Interviewer: The target is a putative molybdenum carrier protein from Maridesulfovibrio sp., possibly one domain of it: MTIISGGQTGVDRGALDAAIEQGIPHRGWCPKGRKAEDGIIPARYNMYETTGWQYWIRTEKNVLDSDGTLVFPGKNKSKGTSLTIRLARKHGKPLAVVSLNSPDAAETVRAWIAANNIRTLNVAGPRESGEPGISLKTRELLGSLFTIRQVRKQHFQAATSGG

The starting nanobody, numbered sequentially along its chain, is: QVQLVESGGGLVQAGGSLRLSCAASGSTFSSLAVGWYRQAPGKQRDFLAVIVSEDRTNYADSVKGRFTISRDNAKNTAYLQMNSLKVEDTAVYYCAAFKNMYNVEAYWGQGTQVTVSS

The predicted pose of the binder on its target:
Amino acid sequence: MTIISGGQTGVDRGALDAAIEQGIPHRGWCPKGRKAEDGIIPARYNMYETTGWQYWIRTEKNVLDSDGTLVFPGKNKSKGTSLTIRLARKHGKPLAVVSLNSPDAAETVRAWIAANNIRTLNVAGPRESGEPGISLKTRELLGSLFTIRQVRKQHFQAATSGG
Amino acid sequence: QVQLVESGGGLVQAGGSLRLSCAASGSTFSSLAVGWYRQAPGKQRDFLAVIVSEDRTNYADSVKGRFTISRDNAKNTAYLQMNSLKVEDTAVYYCAAFKNMYNVEAYWGQGTQVTVSS
Repeated sequence: MTIISGGQTGVDRGALDAAIEQGIPHRGWCPKGRKAEDGIIPARYNMYETTGWQYWIRTEKNVLDSDGTLVFPGKNKSKGTSLTIRLARKHGKPLAVVSLNSPDAAETVRAWIAANNIRTLNVAGPRESGEPGISLKTRELLGSLFTIRQVRKQHFQAATSGG
Repeated sequence: QVQLVESGGGLVQAGGSLRLSCAASGSTFSSLAVGWYRQAPGKQRDFLAVIVSEDRTNYADSVKGRFTISRDNAKNTAYLQMNSLKVEDTAVYYCAAFKNMYNVEAYWGQGTQVTVSS
């Protein structure tokens, strides 16, 4: 499993952080200058820059470079999230839109990943400013998917690296 | 609202066969993607097979060639034919349905126990 995102705050960053914490490969396209709403994307994220600073360019590249796209929507409409959905549909890529608030979100995502044989997963959703707290929720949900080392259900510390 | 009921589980000897059924209600069955999963004690729920349409199926490598997923839209039912069963196939078997692949809501059945004895 490899995690791809655009490196933006919110869902993008939460997905990359989950991957890093769990020792899972990550990458993704970001705008020229490693641009995000909180400034320059930190070097710990393995990002490749597109030739332009426009977010849509890297969004399309990330859709195309993945086996499928997982969207975690927020309460508010997001232009970037809507664009990701349109691009996944345009290119015929597997697409799932899953609410982080669904009690079965983790199992739904796992089931969808397996059903579509996804090995490289593009993750998208709102920026942190558009949906405060969504980065942490994304990080926690995806962290729970990648915690396969224990055969018993344990308290949920995998997203915090065992705390 | 989609409701799923699994049936056909039970005790079977290694090398035997079993057919599981997943009956759906509360929605148009032909629009659903249906998958089969299993969970052994202390393990995560594992993917086995999915059927999106008559011509679109996918299988986990561990069951390819032994398990066959199918559907009968007139009966609102999906099936998992399991052949050449092994002791390691012992698990609770679940069906899942995905009503809208873009707004994915997974609906799960209650599960049916399959026990393979040596």

How does it sit?

Designer: Every structure and outcome here is predicted by a model, not measured. The binder's framework residues Y37, F47 and W108, with V50 in CDR2 and F98 in CDR3, cover a target helix bearing A111, A114 and A115. CDR3 also reaches the neighbouring strand, where V104 pairs backbones with target V97.

Interviewer: Is the N58D, F98Y design a poorer binder than the start?

Designer: Yes, it is predicted to be poorer. N58 in CDR2 hydrogen bonds to target A115's backbone, and F98 rests on target A111. With both mutations, no reliable pose emerges, and their effects can't be separated.

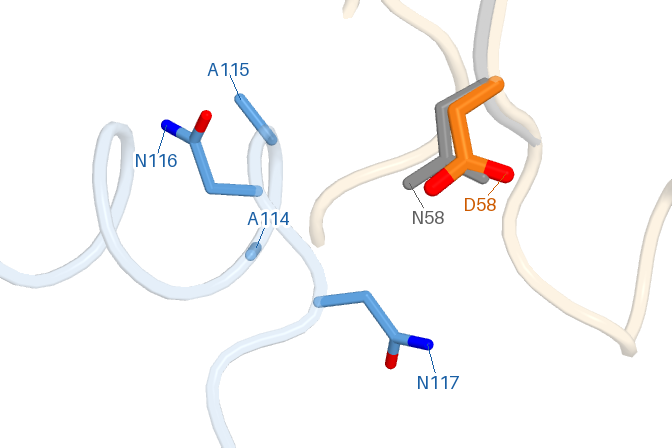
N58D overlaid on the earlier pose near target A114 to N117, with the old side chain gray, the new orange and the target blue. Only one of the repeated predictions is pictured each time, with dashes for its possible hydrogen bonds; only those that persist from model to model count as bonds in the text.

Interviewer: Say whether Y102L raises binding.

Designer: It doesn't; predicted binding falls. The CDR3 tyrosine lies against target R89 and L95, while the leucine design has no dependable placement. A purely hydrophobic side chain may suit that arginine poorly.

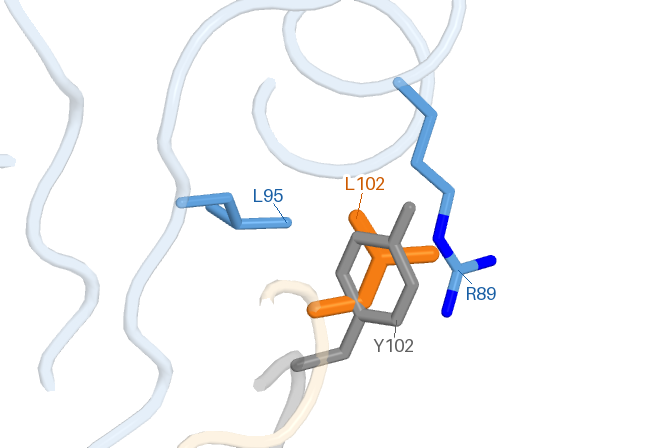
Y102L beside target R89 and L95.

Interviewer: Consider V50Y with V104N. Do they raise, lower or preserve binding?

Designer: They lower it in the model. These valines touch target A115 and A96 respectively, and replacing them leaves the pose uncertain. Either the tyrosine's bulk or the asparagine's polarity could be responsible.

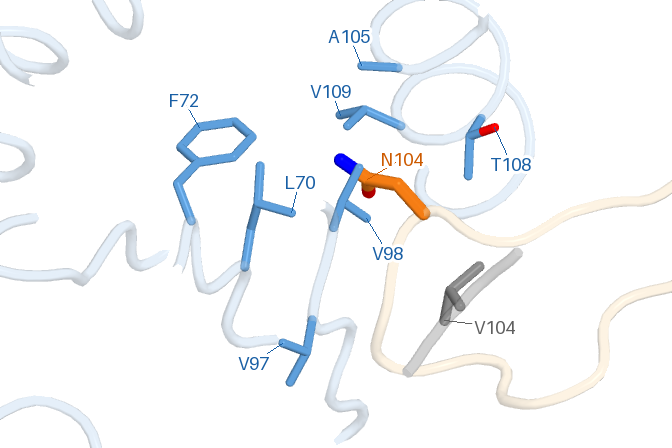
V104N overlaid on the earlier pose near target V97, V98 and T108.

Interviewer: Up, down or flat: binding after F98V?

Designer: Predicted down. The ring that covers target A111 is gone, and no convincing complex forms. Valine is probably too short to replace it.

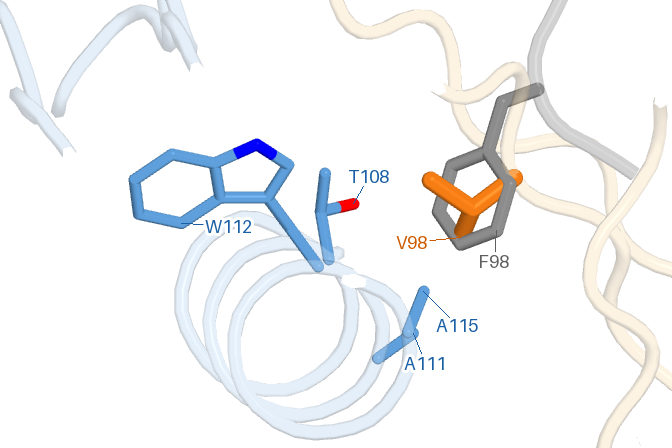
F98V near target A111, W112 and A115.

Interviewer: Is Y102E with A106L harmful or helpful?

Designer: Very helpful, by prediction, and this becomes the current lead. E102 keeps the tyrosine's contacts, adds a salt bridge to target R89 and pairs backbones with target V97. Also in CDR3, L106 reaches target E107, where alanine touches only T108. The binder shifts: Y37 trades target A111 for E107, hydrogen bonding to its backbone, and F47 gains target R110. The mutations share the credit.

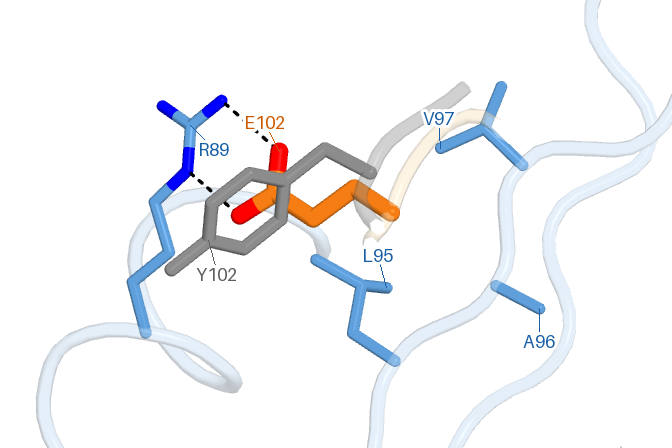
Y102E beside target R89, L95, A96 and V97.

Interviewer: Is the V50I, N58D design a poorer binder than the current lead?

Designer: Yes, much poorer in the model. I50 still touches target A114 and A115, but D58 loses the asparagine's hydrogen bond, now to A114's backbone, and the pose moves. Aspartate cannot donate to a carbonyl, which may contribute.

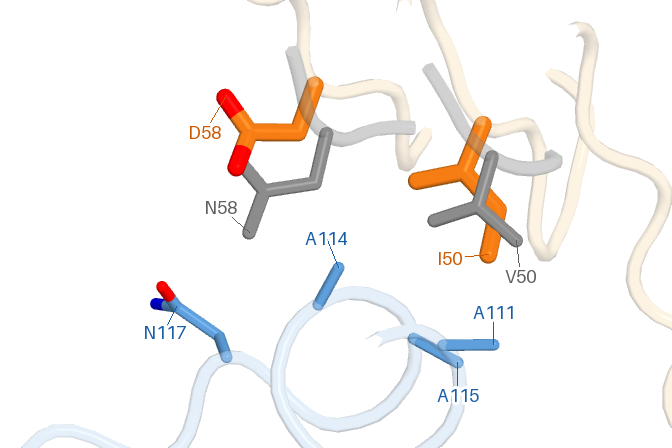
V50I and N58D near target A111, A114, A115 and N117.

Interviewer: Say whether N58T with F98S raises binding.

Designer: It doesn't; predicted binding drops sharply. In the lead, N58 holds target A114 and F98 covers target A111 and A115. Both replacements are shorter, perhaps too short, and the docking becomes unreliable.

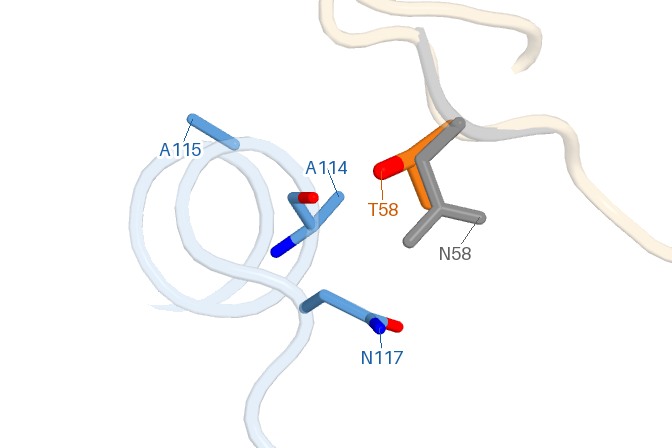
N58T overlaid on the earlier pose near target A114, A115 and N117.

Interviewer: Consider E102Q with L106S. What happens to binding?

Designer: It is predicted to fall. Q102 hydrogen bonds to target R89 but loses the salt bridge and the pairing with target V97. S106 only grazes target D104 and T108, and the binder shifts. Lost charge and lost hydrophobic bulk may both matter.

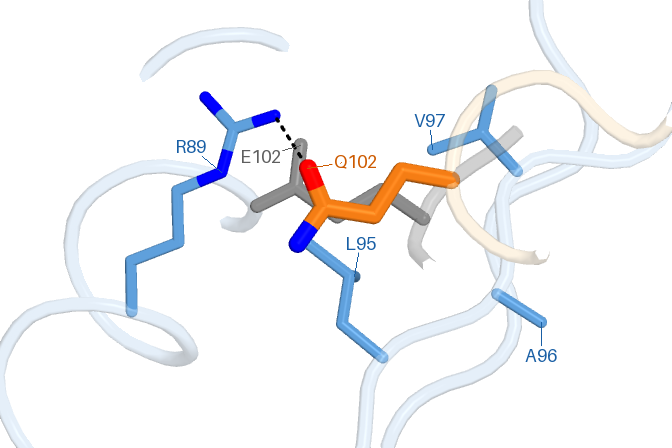
E102Q beside target R89, L95, A96 and V97.

Interviewer: Up, down or flat after V104W and L106K?

Designer: Far down, says the model. V104 nestles among target A96, T108 and W112, with L106 alongside on the helix. The new design has no trustworthy pose, possibly through crowding by tryptophan or the lysine's charge.

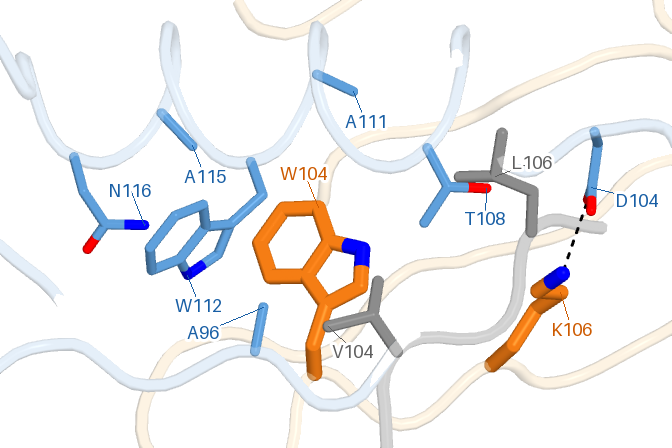
V104W and L106K near target A96, D104, T108 and W112.

Interviewer: Is V50M with N100H harmful or helpful?

Designer: Very harmful, the prediction suggests. M50 trades target A114 for A111. In CDR3, N100's hydrogen bond to target N116 gives way to a backbone bond from H100 to target W112. The binder moves, and F47 leaves target R110.

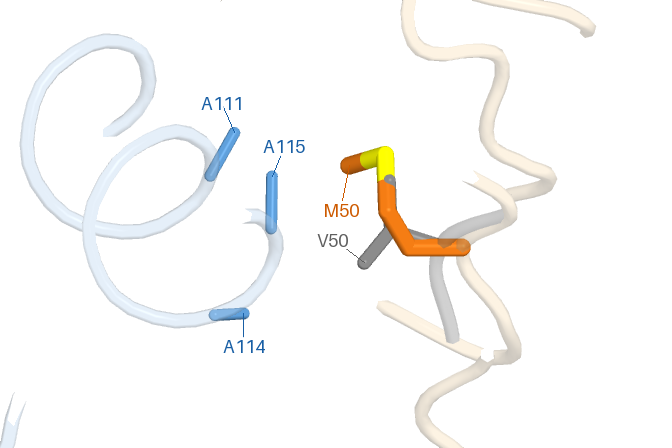
V50M near target A111, A114 and A115.

Interviewer: Is the V50F design a poorer binder than the current lead?

Designer: Yes, it is expected to be poorer. The ring also trades target A114 for A111. V104 regains its pairing with target V97, but Y37 and F47 lose target E107 and R110. Extra bulk here seems to push the framework out of place.

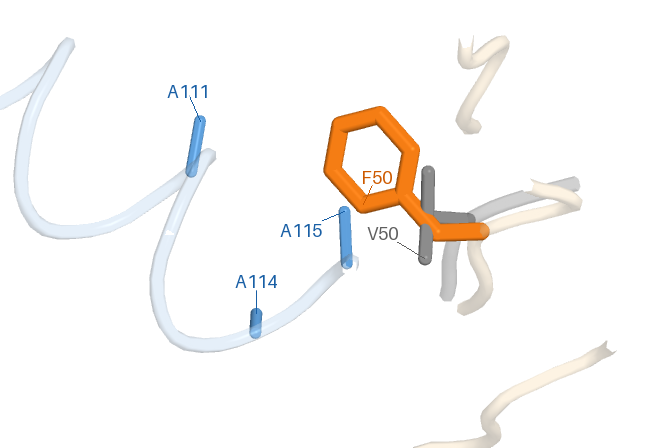
V50F near target A111, A114 and A115.

Interviewer: Say whether N100S with L106V raises binding.

Designer: It doesn't; computed binding falls steeply. S100 loses the bond to target N116, and V106 keeps target T108 but not E107. Y37 slides back to target A111. Both side chains may lack the necessary reach.

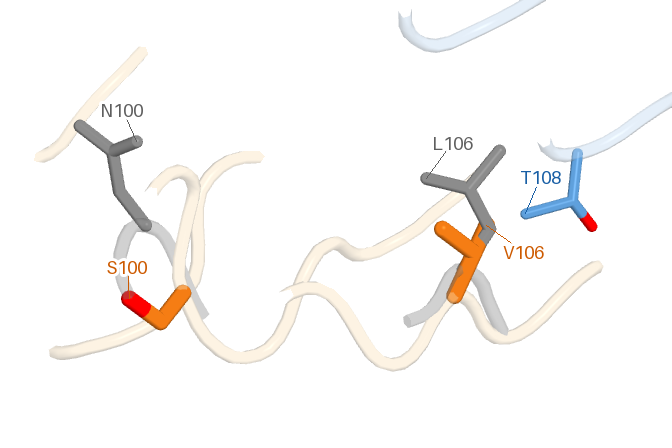
L106V and N100S near target T108, with the old binder overlaid on the new pose.

Interviewer: Consider L106R. Does it raise, lower or preserve binding?

Designer: It lowers predicted binding greatly. Leucine lies against target E107 and T108, whereas arginine yields no credible pose. Despite the acidic residues nearby, this spot appears to prefer hydrophobic packing.

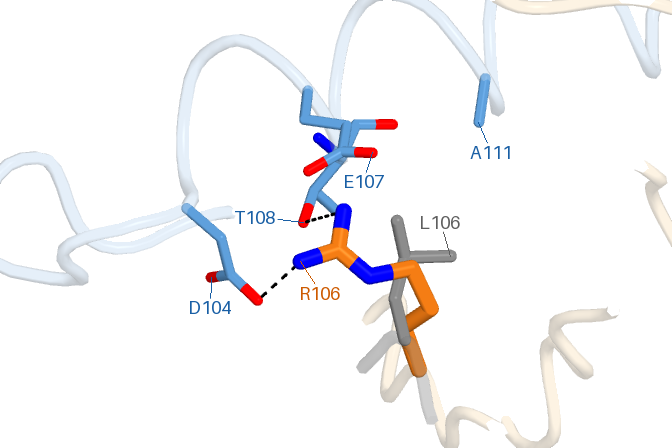
L106R near target D104, E107, T108 and A111.

Interviewer: Up, down or flat after L106I?

Designer: Far down in the model. Isoleucine keeps target T108 but loses E107, while Y37 returns to target A111 and F47 leaves target R110. The two residues are isomers, so shape is the likely cause: leucine branches farther from the backbone.

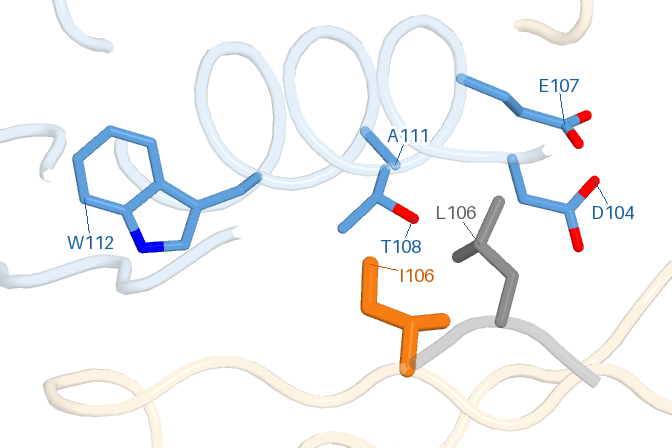
L106I near target E107, T108 and A111.

Interviewer: Is F98H with N100D harmful or helpful?

Designer: It is predicted to be very harmful, with no settled pose. A polar ring replaces the phenylalanine over target A111 and A115, and a charge replaces the amide bonded to target N116. Either could be the problem.

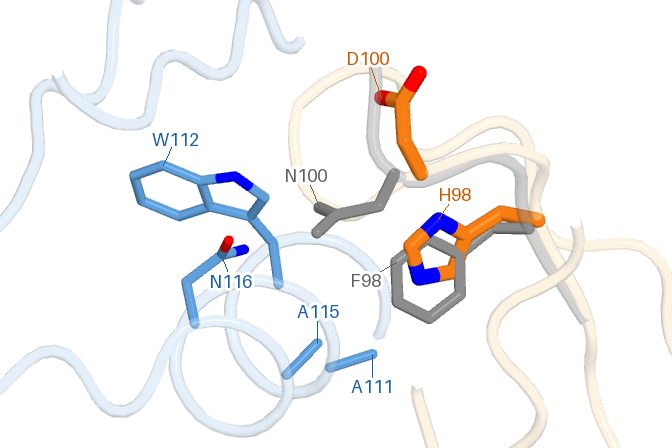
F98H and N100D overlaid on the earlier pose near target A111, W112, A115 and N116.

Interviewer: Is the V104P design a poorer binder than the current lead?

Designer: No, it is predicted to bind better and becomes the lead. Proline keeps target A96 and T108 and trades W112 for V98 on the strand. The binder's W108 gains target D104, though its F98 loses target A115. Proline may stiffen CDR3, and its missing backbone NH probably costs little because E102 already supplies the strand pairing.

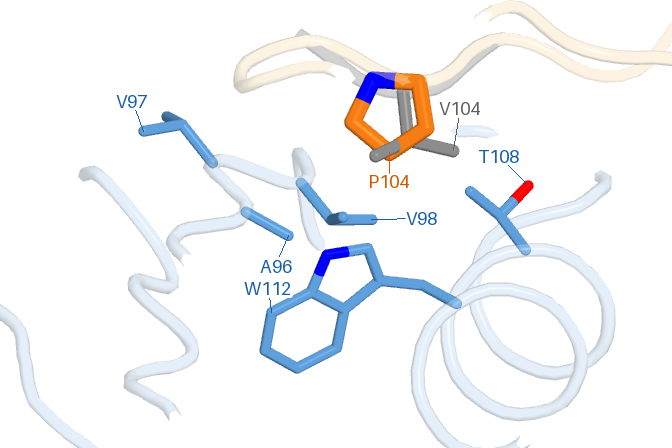
V104P among target A96, V97, V98, T108 and W112.

Interviewer: Say whether V52T with E54S raises binding.

Designer: It doesn't; predicted binding drops a long way. In CDR2, V52 touches target A115 and T52 doesn't, while neither residue at 54 makes lasting contact. Y37 slips back to target A111. The small local change doesn't fully explain so large a loss.

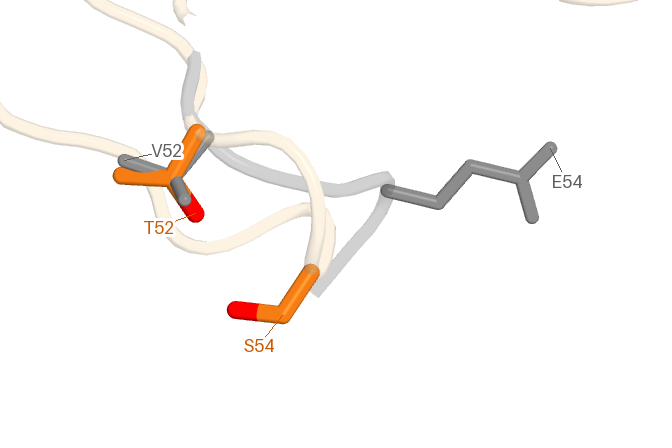
V52T and E54S, with the old binder overlaid on the new pose and no target residue close enough to draw.

Interviewer: Consider A33V with N103Y. Do they raise, lower or preserve binding?

Designer: They raise it in the model, and both are kept. V33 in CDR1 brushes target A115, which alanine doesn't steadily reach. Y103 in CDR3 lies against target V97, which asparagine only skims. Added hydrophobic contact is a plausible reason, though neither mutation is isolated.

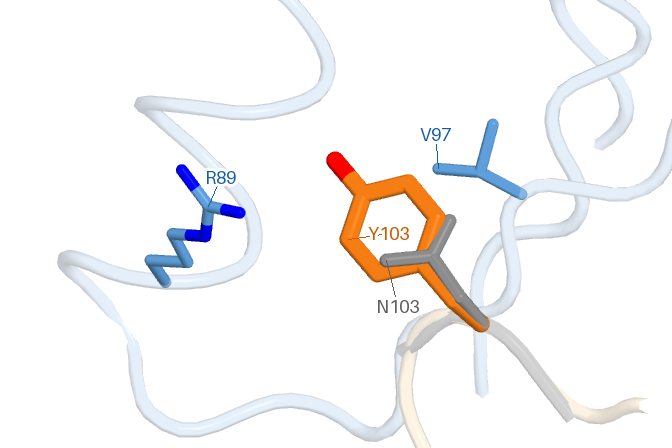
N103Y near target R89 and V97.

Interviewer: Which design comes out best overall?

Designer: That one, carrying A33V, Y102E, N103Y, V104P and A106L. It is predicted to bind far better than the start, with a confidently modelled interface.

Its sequence is: QVQLVESGGGLVQAGGSLRLSCAASGSTFSSLVVGWYRQAPGKQRDFLAVIVSEDRTNYADSVKGRFTISRDNAKNTAYLQMNSLKVEDTAVYYCAAFKNMEYPELYWGQGTQVTVSS

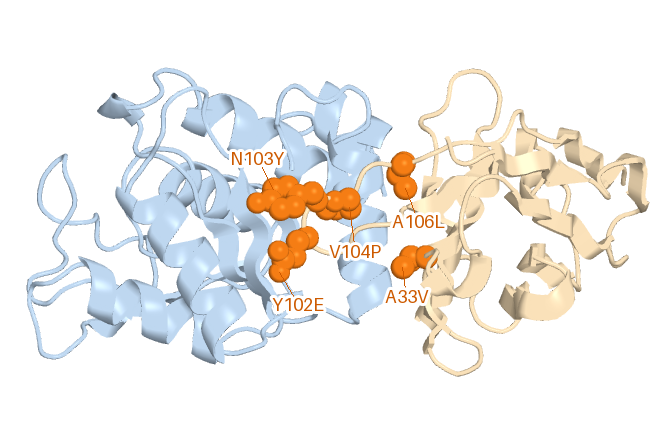
The whole final complex, with the target pale blue, the binder pale orange and side chains that differ from the start as orange spheres.

Interviewer: What does this target want from a binder?

Designer: The predictions favor hydrophobic cover for its alanine-rich helix: Y37 and F47 from the framework, compact valines at 50 and 52, phenylalanine at 98 and specifically leucine at 106. The better designs seat Y37 against target E107 and keep N58 hydrogen bonded at the helix's end.

Along the target strand, they favor proline at binder position 104 and glutamate at 102, which meets target R89 and pairs backbones with V97. Tyrosine at 103 and valine at 33 are supported only as a pair.

The predictions argue against bulk at 50, a small side chain at 98, and arginine or isoleucine at 106. Replacing N58 or N100 also looks risky, although each changes only alongside another mutation.